An arginine on one of the target's strands reaches into a pair of aspartates on the antibody, in the middle of a surface crowded with basic side chains. The target is an ASCH domain-containing protein from Candidatus Giovannonibacteria, and the binder is an antibody Fv. Every structure and outcome here is computed, with effects on binding inferred from models of the complex rather than measured.

Target sequence: MGGGEIELISNNWFNKIAMDHIAIMRKSWGLTDKILSGEKKIESRWYSAKFSPWDKIKKGDMVYFKNSGELVRIKSKVRRVVQFAGLNPKKVKEILYKYGKADGIENNKLSKFYARFKNKKYCILIFFRKSCRDKAV

Starting design: VH: QVQLVESGGGVVQPGRSLRLSCASSGFDFDFYNMHWVRQPPGKGLEWVAFISNNGSEKYYSDSVKGRFTISRDNSKNTVYLQMNSLRAEDTALYYCAREGQGYLPNVGLAYWGQGTLVTVSS VL: EIVLTQSPSSLSASVQDRVTITCRASQVINDDLAWFQQKPGKAPKLLIYAADKLESGVPSRFRGSGSGTDFTLTISSLQPEDFATYYCQQDDSYPWTFGGGTKVDIK

Predicted structure:
């Protein structure tokens, strides 16, 4: 899934490498594997308030993906950003059902993620292109 | 039915200002990034400006940077182009364009208005 | 700034001919290329995005190909309604840029 319970950290040094953004993913959701296969093309992040990287992430930035507790495995370049504020449950459902597949959410799981995010007020959709398989760090 | 309607064009003297508007309907306006593209009479297409769906990200061609400002009002489903310090080379038909619906990062400019003509002459 | 060079600048062809238009980018742009058709007095119409993806509602005789720096638009069987000017456009980097256009005349 692209976010919610695990962090996206901006302007960070990680293992002595400067990184624009680091997306930390739940391993059990298998989303990094879906990025590698090309099935997941969007990273979504959902918030109750305006947290980083709101209004800071832009086209050309790099996002590095890792599973929690593991090394960075994926380097990607941000190609397109769409941000929503003032969300209500109806709008959350519209976004999830429109973008969920590209975000790596299986159709039979959409209602679960709707329930998880329905009260969030902010969403960032990050459309990325995987640049290359990064060296594990 | 996606519809984009530009307005605000006209004939002005060099150095003056105009504000173009692009009224939209038939889609969830706040989902989409928007662009201005211009075409001088008898010439090719020139990209002018970009605004992200929430207005936080803006980019301009070098030919207009510092003189033009793109903006949007999502409550009115409208994109604007404020054009200051107009020059003869700004004479063109100005199109408003919306990005496509696809999930790829490079979805193209799928919807265009009819354009509004700006003529800058003494 | 990325320069797109289209070739040829104009051509004439007969109905049912295969037409090929090329676009060369001044630097690598991966698949960040689109093709547009423009008829006189009309707004441009998107034909192809992401180098080879056919836009909804566009006839299957239009095909985009290429990646990196060299791209091609092919019309497999030219129809009378295909009289138009064709533009390539890159969306890899700002500022976005268009090619100079290729005018296709139907004989």
């Amino acid at each position: 899934m692209g976010g919610g319970e695990i962090e996206l950290i901006s302007n960070n040094w990680f293992n002595k490498i400067a990184m624009d953004h680091i997306a930390i993913m739940r391993k059990s959701w298998g989303l990094t594997d879906k990025i590698l296969s090309g099935e997941k093309k969007i990273e979504s992040r959902w918030y109750s308030a305006k947290f980083s990287p709101w209004d800071k992430i832009k086209k050309g930035d790099m996002v590095y993906f890792k599973n929690s507790g593991e090394l960075v495995r994926i380097k990607s370049k941000v190609r397109r950003v769409v941000q929503f504020a003032g969300l209500n449950p109806k709008k959350v459902k519209e976004i999830l059902y429109k973008y969920g597949k590209a975000d790596g959410i299986e159709n039979n799981k959409l209602s679960k993620f709707y329930a998880r995010f329905k009260n969030k007020k902010y969403c960032i959709l990050i459309f990325f292109r995987k640049s290359c398989r990064d060296k594990a760090v | 039915q996606v519809q984009l309607v530009e307005s605000g064009g006209g004939v002005v003297q060099p150095g003056r200002s105009l504000r173009l508007s692009c009224a939209s309907s038939g889609f969830d306006f706040d989902f989409y990034n928007m662009h201005w593209v211009r075409q001088p009479p008898g010439k090719g297409l020139e990209w002018v400006a970009f605004i992200s769906n929430n207005g936080s990200e803006k980019y301009y061609s070098d030919s207009v940077k510092g003189r033009f400002t793109i903006s949007r009002d999502n409550s009115k489903n409208t994109v604007y182009l404020q054009m200051n310090s107009l020059r003869a080379e700004d004479t063109a038909l100005y199109y408003c364009a919306r990005e496509g619906q696809g999930y790829l990062p490079n979805v193209g400019l799928a919807y265009w208005g009819q354009g509004t003509l700006v003529t800058v002459s003494s | 700034e990325i320069v797109l060079t289209q070739s040829p600048s104009s051509l004439s062809a007969s109905v049912q001919d295969r037409v090929t238009i090329t676009c060369r980018a001044s630097q690598v742009i991966n698949d960040d290329l689109a093709w547009f058709q423009q008829k006189p007095g009309k707004a441009p119409k998107l034909l192809i995005y992401a180098a080879d993806k056919l836009e909804s509602g566009v006839p299957s005789r239009f095909r985009g190909s290429g990646s990196g720096t060299d791209f091609t638009l092919t019309i497999s069987s030219l129809q009378p309604e295909d009289f138009a000017t064709y533009y390539c456009q890159q969306d890899d980097s700002y500022p976005w840029t268009f090619g100079g256009g290729t005018k296709v005349d139907i004989k």

Heavy- and light-chain residues carry the prefixes H: and L: and are numbered sequentially along each chain; target residues have no prefix. The arginine is Arg79, and its partners are L:Asp32 and L:Asp92. Its neighbor Arg80 pairs with H:Glu99, and the strand runs on through Val81, Val82 and Gln83 past the heavy chain. H:Phe31 lies against Phe84 and the helical residues Lys91, Ile95, Lys98 and Tyr99. This starting design is our first working design.

The first design combines H:Asn54Arg in CDR-H2 with L:Asp32Glu in CDR-L1, and the predicted effect is strongly negative. H:Asn54 only grazes Trp54, Asp55 and Gln83, whereas L:Asp32 forms a salt bridge with Arg79. The variant has no reliable docking geometry. Glutamate keeps the charge but may place it too far out, though the new arginine could equally be responsible.

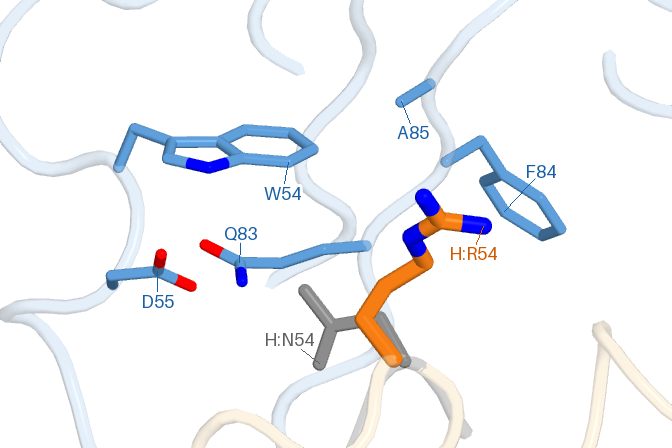
H:Asn54Arg near Trp54, Asp55 and Gln83, with the old side chain in gray, the new one in orange and target residues in blue. Throughout, dashed lines are the polar contacts of just the one model drawn; a bond that most other predictions lack is treated as absent in the text.

Next come L:Asp32Ser and L:Asp92Ser, which the calculation heavily disfavors. These aspartates, in CDR-L1 and CDR-L3, both pair with Arg79, and without them the model cannot place the antibody with confidence. Serine is short and neutral, so the likely cost is the loss of countercharge around the arginine.

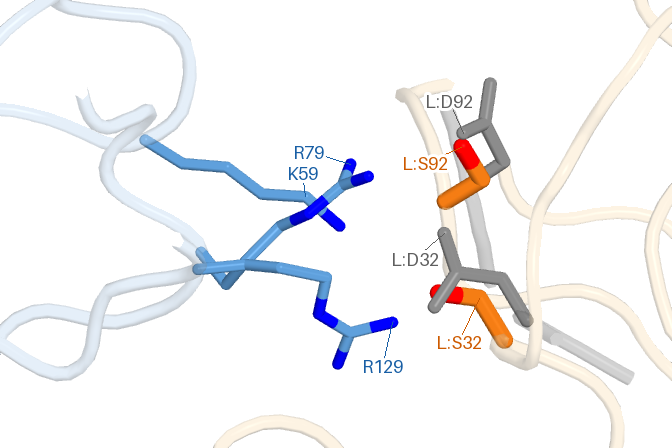
L:Asp32Ser and L:Asp92Ser with Lys59, Arg79 and Arg129.

With H:Asn54Ser and L:Asp31Gly, the predicted effect is neutral, and the working design stays as it is. The serine settles against Gln83, while the glycine in CDR-L1 gives up a salt bridge to Arg129 and makes no lasting contact. Either that bridge is worth little or the serine compensates for it.

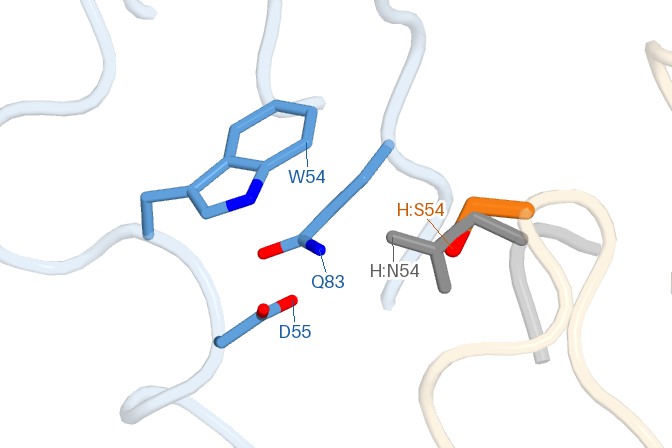
H:Asn54Ser beside Trp54, Asp55 and Gln83.

H:Asn33His, alone in CDR-H1, is favored by the calculation. The asparagine only brushes Arg80, Val81 and Val82, but histidine hydrogen-bonds to the Val81 backbone and rests against Val82. An imidazole plausibly suits this strand because it offers a polar edge to the main chain and a flat face to the valine. Elsewhere, H:Glu57 gains a salt bridge with Lys58, and H:Gly102 loses its backbone hydrogen bond to Arg80. The histidine joins the working design.

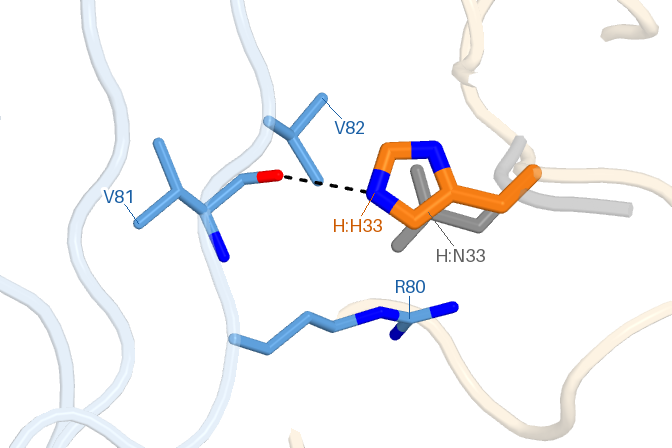
H:Asn33His against Arg80, Val81 and Val82.

Pairing H:Asn54Asp with H:Gly102Pro has a large negative predicted effect. Both original residues touch the target lightly, the asparagine at Trp54 and Gln83, the CDR-H3 glycine at Ile42, Arg80, Tyr99 and Phe127. No dependable complex emerges. Proline restricts the backbone where glycine leaves it free and could distort the loop, but its effect cannot be separated from that of the added charge.

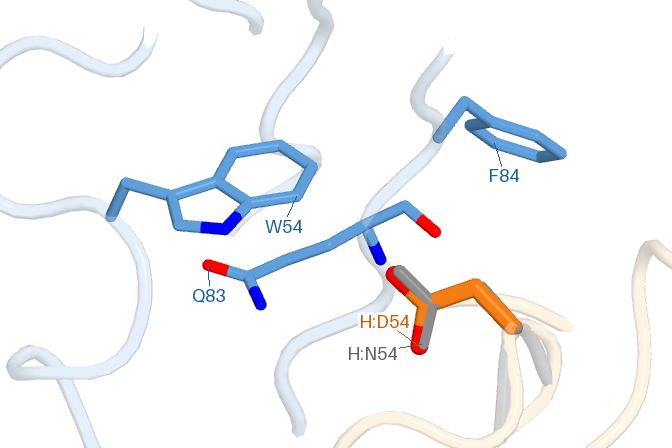
H:Asn54Asp overlaid on the working design's pose, near Trp54, Gln83 and Phe84.

H:Asn54Pro and H:Tyr59Arg, both in CDR-H2, are disfavored by the calculation. The proline lies more closely on Gln83 than the asparagine does, and the arginine, like the tyrosine, merely skims Lys58. These contacts do not explain the decline. A stiffer loop or a positive charge beside a lysine might.

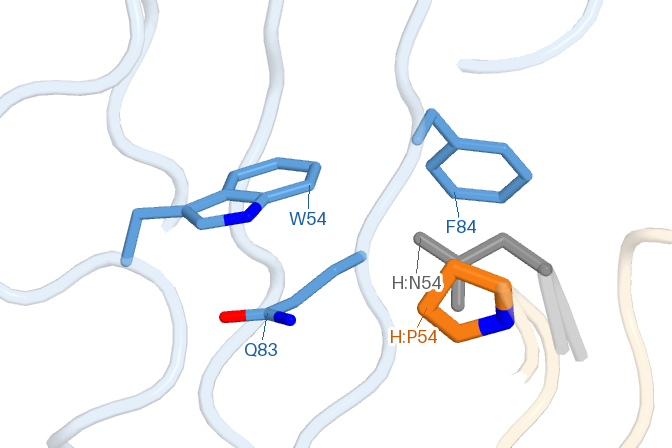
H:Asn54Pro with Trp54, Gln83 and Phe84.

For L:Asp32Gln on its own, the predicted effect is sharply negative. In the working design this aspartate forms salt bridges with Lys59, Arg79 and Arg129; with glutamine, the binding mode becomes uncertain. Here the loss belongs to a single position. A longer, neutral amide can still hydrogen-bond, but it apparently cannot replace a compact carboxylate among these positive charges.

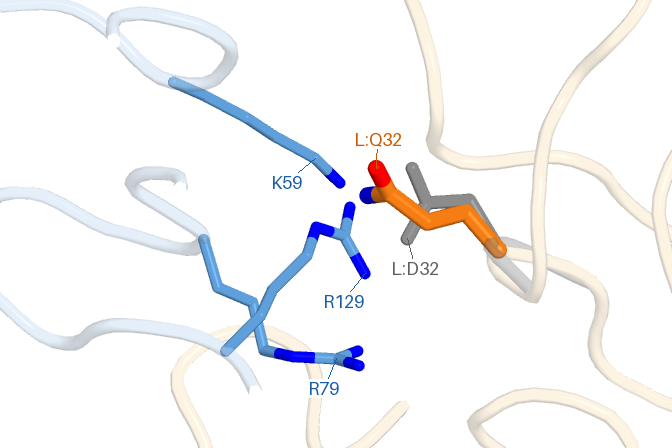
L:Asp32Gln overlaid on the working design's pose, among Lys59, Arg79 and Arg129.

The following design makes H:Leu104Gly in CDR-H3 and L:Trp96Tyr in CDR-L3, and the predicted effect is positive. The leucine leans on Lys41, whereas the glycine makes a backbone hydrogen bond to Arg80. The tryptophan has no persistent contact, but tyrosine hydrogen-bonds to Lys59. In addition, H:Gly102 recovers its bond to Arg80 and H:Pro105 meets Arg129, while L:Asp31 loses a salt bridge it had been making with Arg79. Removing bulk may let CDR-H3 sit closer, and a hydroxyl suits a lysine, so either edit could contribute. Both are carried forward.

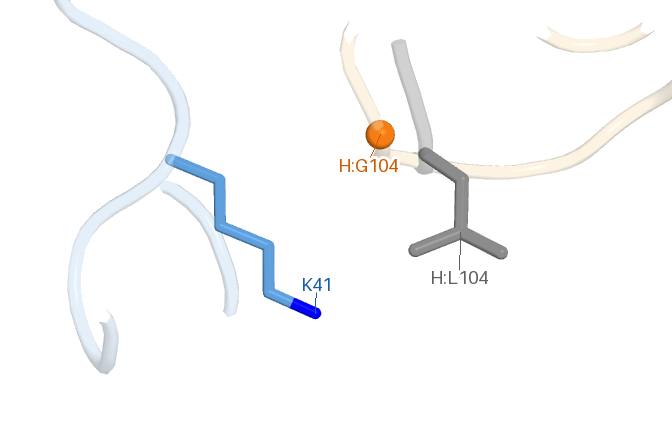
H:Leu104Gly beside Lys41.

The calculation strongly disfavors H:Gly102Thr together with L:Asp32Tyr. Before the edits, the glycine backbone bonds to Arg80 and the aspartate pairs with Arg79 and Arg129; afterward there is no trustworthy arrangement to inspect. A bulky neutral ring in place of the carboxylate could be enough to account for this, so we learn little about the threonine.

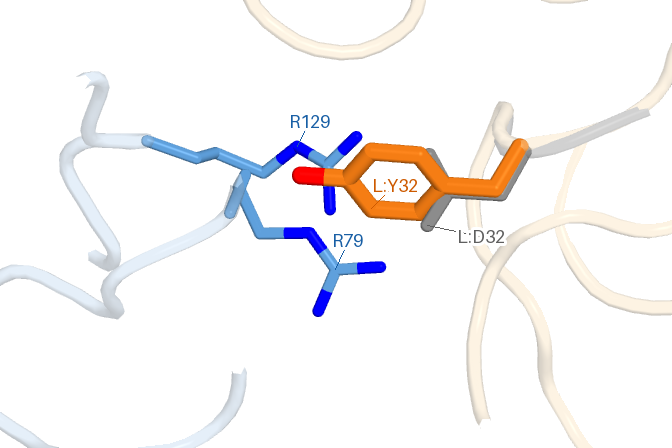
L:Asp32Tyr overlaid on the working design's pose, with Arg79 and Arg129.

H:Tyr103Phe in CDR-H3 and L:Asp91Leu in CDR-L3 have a markedly negative predicted effect. The tyrosine lies along Lys98, Tyr99 and Ala102 and hydrogen-bonds to the Lys98 backbone, while the aspartate makes a backbone hydrogen bond with Lys59. The variant fails to dock convincingly. Phenylalanine lacks the hydroxyl, and leucine puts a hydrophobic group near basic residues, but the pair does not tell us which matters.

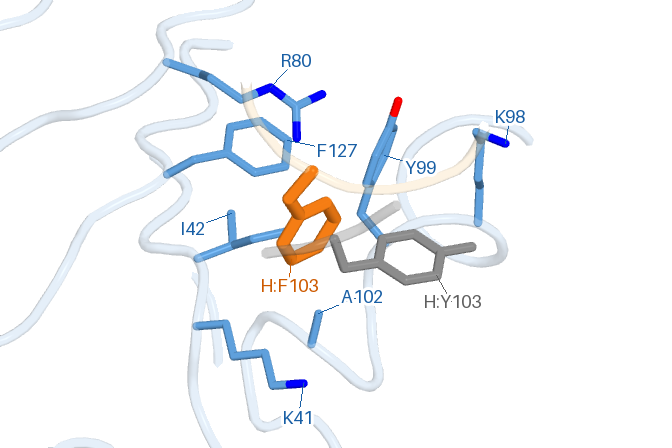
H:Tyr103Phe overlaid on the working design's pose, with Lys98, Tyr99 and Ala102 among the surrounding residues.

H:Tyr103Thr and H:Asn106Asp, both in CDR-H3, are favored by the calculation. Threonine keeps contact with Lys98 and Tyr99 but gives up Ala102 and the hydrogen bond. Position 106 goes from a glancing contact with Arg129 to salt bridges with Arg79 and Arg129. H:Pro105 shifts from Arg129 onto Lys41 and Phe127, and H:Asn54 closes on Gln83. Aspartate adds charge with almost no change in shape, which makes it the more obvious explanation, although it is not tested alone. The tyrosine, at least, is dispensable in this combination, and the working design takes both edits.

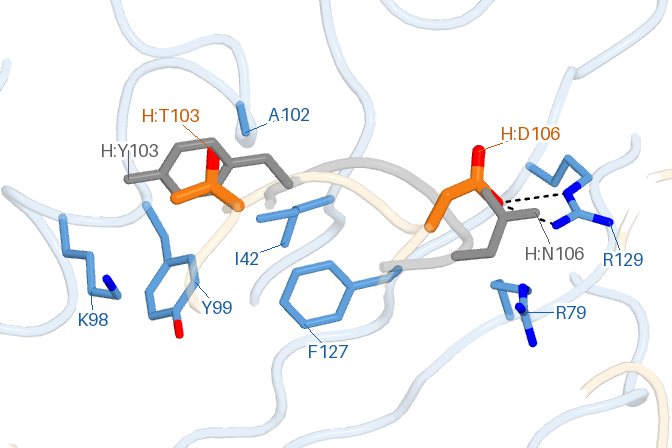
H:Tyr103Thr and H:Asn106Asp with Arg79, Lys98, Tyr99 and Arg129.

L:Asp32Gln, made on this new background, has a large negative predicted effect. The salt bridges from this position to Arg79 and Arg129 disappear, the glutamine finds no stable partner, and the antibody moves on the target. H:Thr103 leaves Lys98, and L:Asp91 loses its salt bridge and backbone hydrogen bond with Arg79. So H:Asp106 does not stand in for L:Asp32, which seems to help set the orientation of the whole Fv.

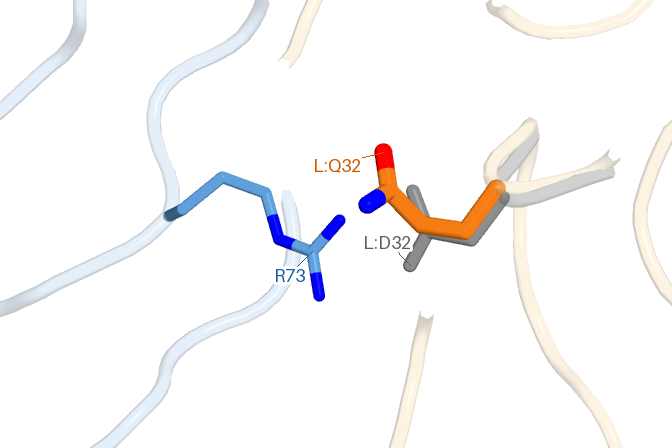
L:Asp32Gln near Arg73, with the previous binder superposed on the variant's pose.

L:Asn30Asp in CDR-L1 is neither favored nor disfavored by the calculation, and it is not kept. The asparagine just reaches Arg129, while the aspartate forms a salt bridge with Lys77. An ion pair at the rim may gain little over leaving both charges in water.

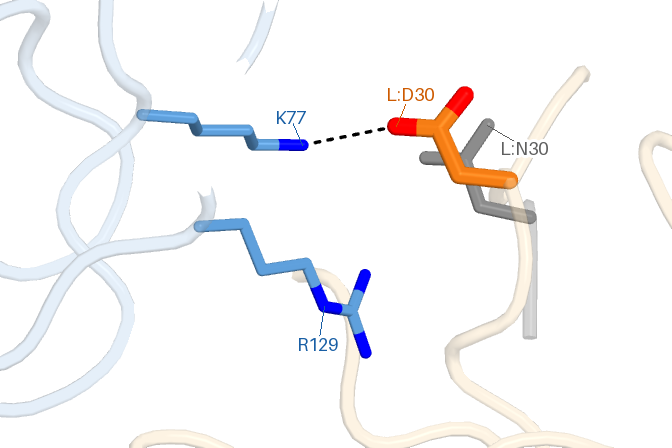
L:Asn30Asp with Lys77 and Arg129.

When H:Gly104Ser accompanies L:Asp32Gln, the predicted effect is strongly negative. The edits touch the glycine whose backbone bonds to Arg80 and the aspartate that pairs with Arg79 and Arg129, and the model settles on no credible complex. Since the glutamine is so costly alone, this says little about serine at position 104.

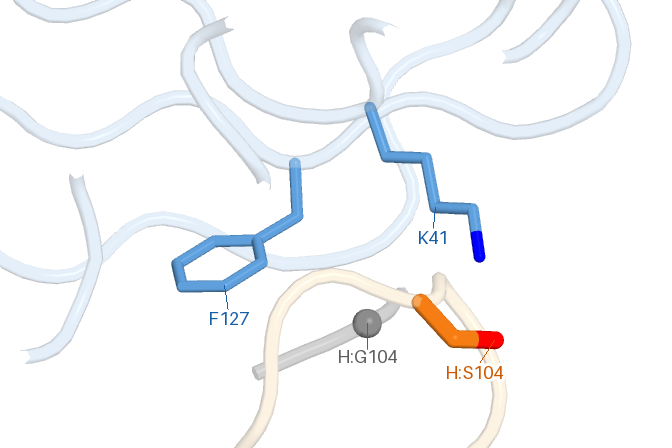
H:Gly104Ser overlaid on the working design's pose, near Lys41 and Phe127.

H:Asn54Asp with H:Pro105His is heavily disfavored by the calculation. The asparagine rests on Gln83, and the CDR-H3 proline nestles among Lys41, Arg79, Phe127 and Phe128. The variant's placement is too uncertain to read contacts from. Histidine may be too large and polar for the proline's niche, but H:Asn54Asp appears in an earlier poorly scoring pair and remains a suspect.

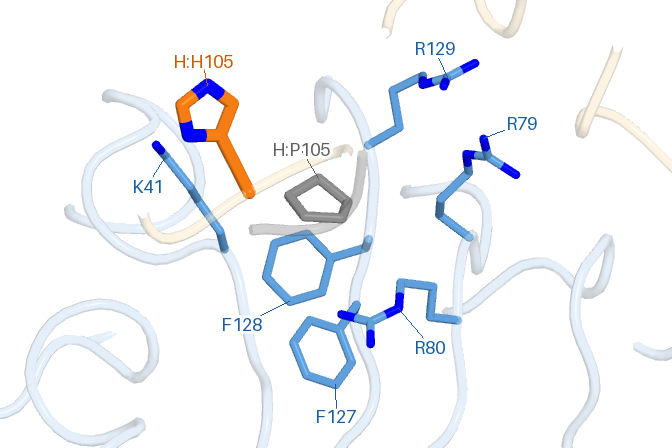
H:Pro105His overlaid on the working design's pose, among Lys41, Arg79, Phe127 and Phe128.

The best design overall is therefore the working design carrying H:Asn33His, H:Tyr103Thr, H:Leu104Gly, H:Asn106Asp and L:Trp96Tyr. The calculation favors it over the start by a wide margin, and its interface is modelled with confidence.

Final design: VH: QVQLVESGGGVVQPGRSLRLSCASSGFDFDFYHMHWVRQPPGKGLEWVAFISNNGSEKYYSDSVKGRFTISRDNSKNTVYLQMNSLRAEDTALYYCAREGQGTGPDVGLAYWGQGTLVTVSS VL: EIVLTQSPSSLSASVQDRVTITCRASQVINDDLAWFQQKPGKAPKLLIYAADKLESGVPSRFRGSGSGTDFTLTISSLQPEDFATYYCQQDDSYPYTFGGGTKVDIK

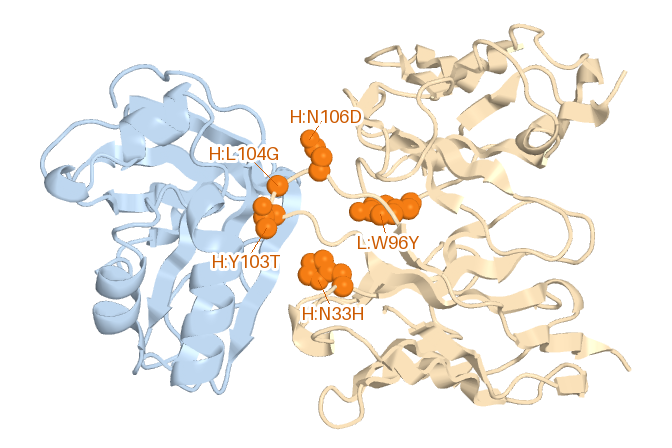
The final complex, with the target in pale blue, the binder in pale orange and side chains that differ from the start as orange spheres.

What the predictions favor against this target is, above all, aspartate around Arg79 and Arg129. L:Asp32 has the strongest support, joined by H:Asp106 at both arginines and L:Asp91 at Arg79. Other basic residues also meet acids: H:Glu99 at Arg80, H:Glu57 at Lys58 and H:Asp30 at Lys91. The exposed strand suits histidine at H:33, which bonds to its backbone and covers Val82, and Lys59 suits tyrosine at L:96. The favored CDR-H3 is compact, with threonine at H:103, glycine at H:104 and proline at H:105 against Phe127 and Phe128. H:Phe31, never varied, supplies aromatic contact with the helix.

The predictions argue most firmly against replacing L:Asp32, since every design that does so fares far worse, even with glutamate. They also counsel caution over charge at H:54 and over substituting H:Gly102, H:Pro105 or L:Asp91, though that evidence comes only from paired edits. Extra negative charge at the rim, as at L:30, brings no predicted gain, so where a carboxylate sits appears to matter more than the binder's overall charge.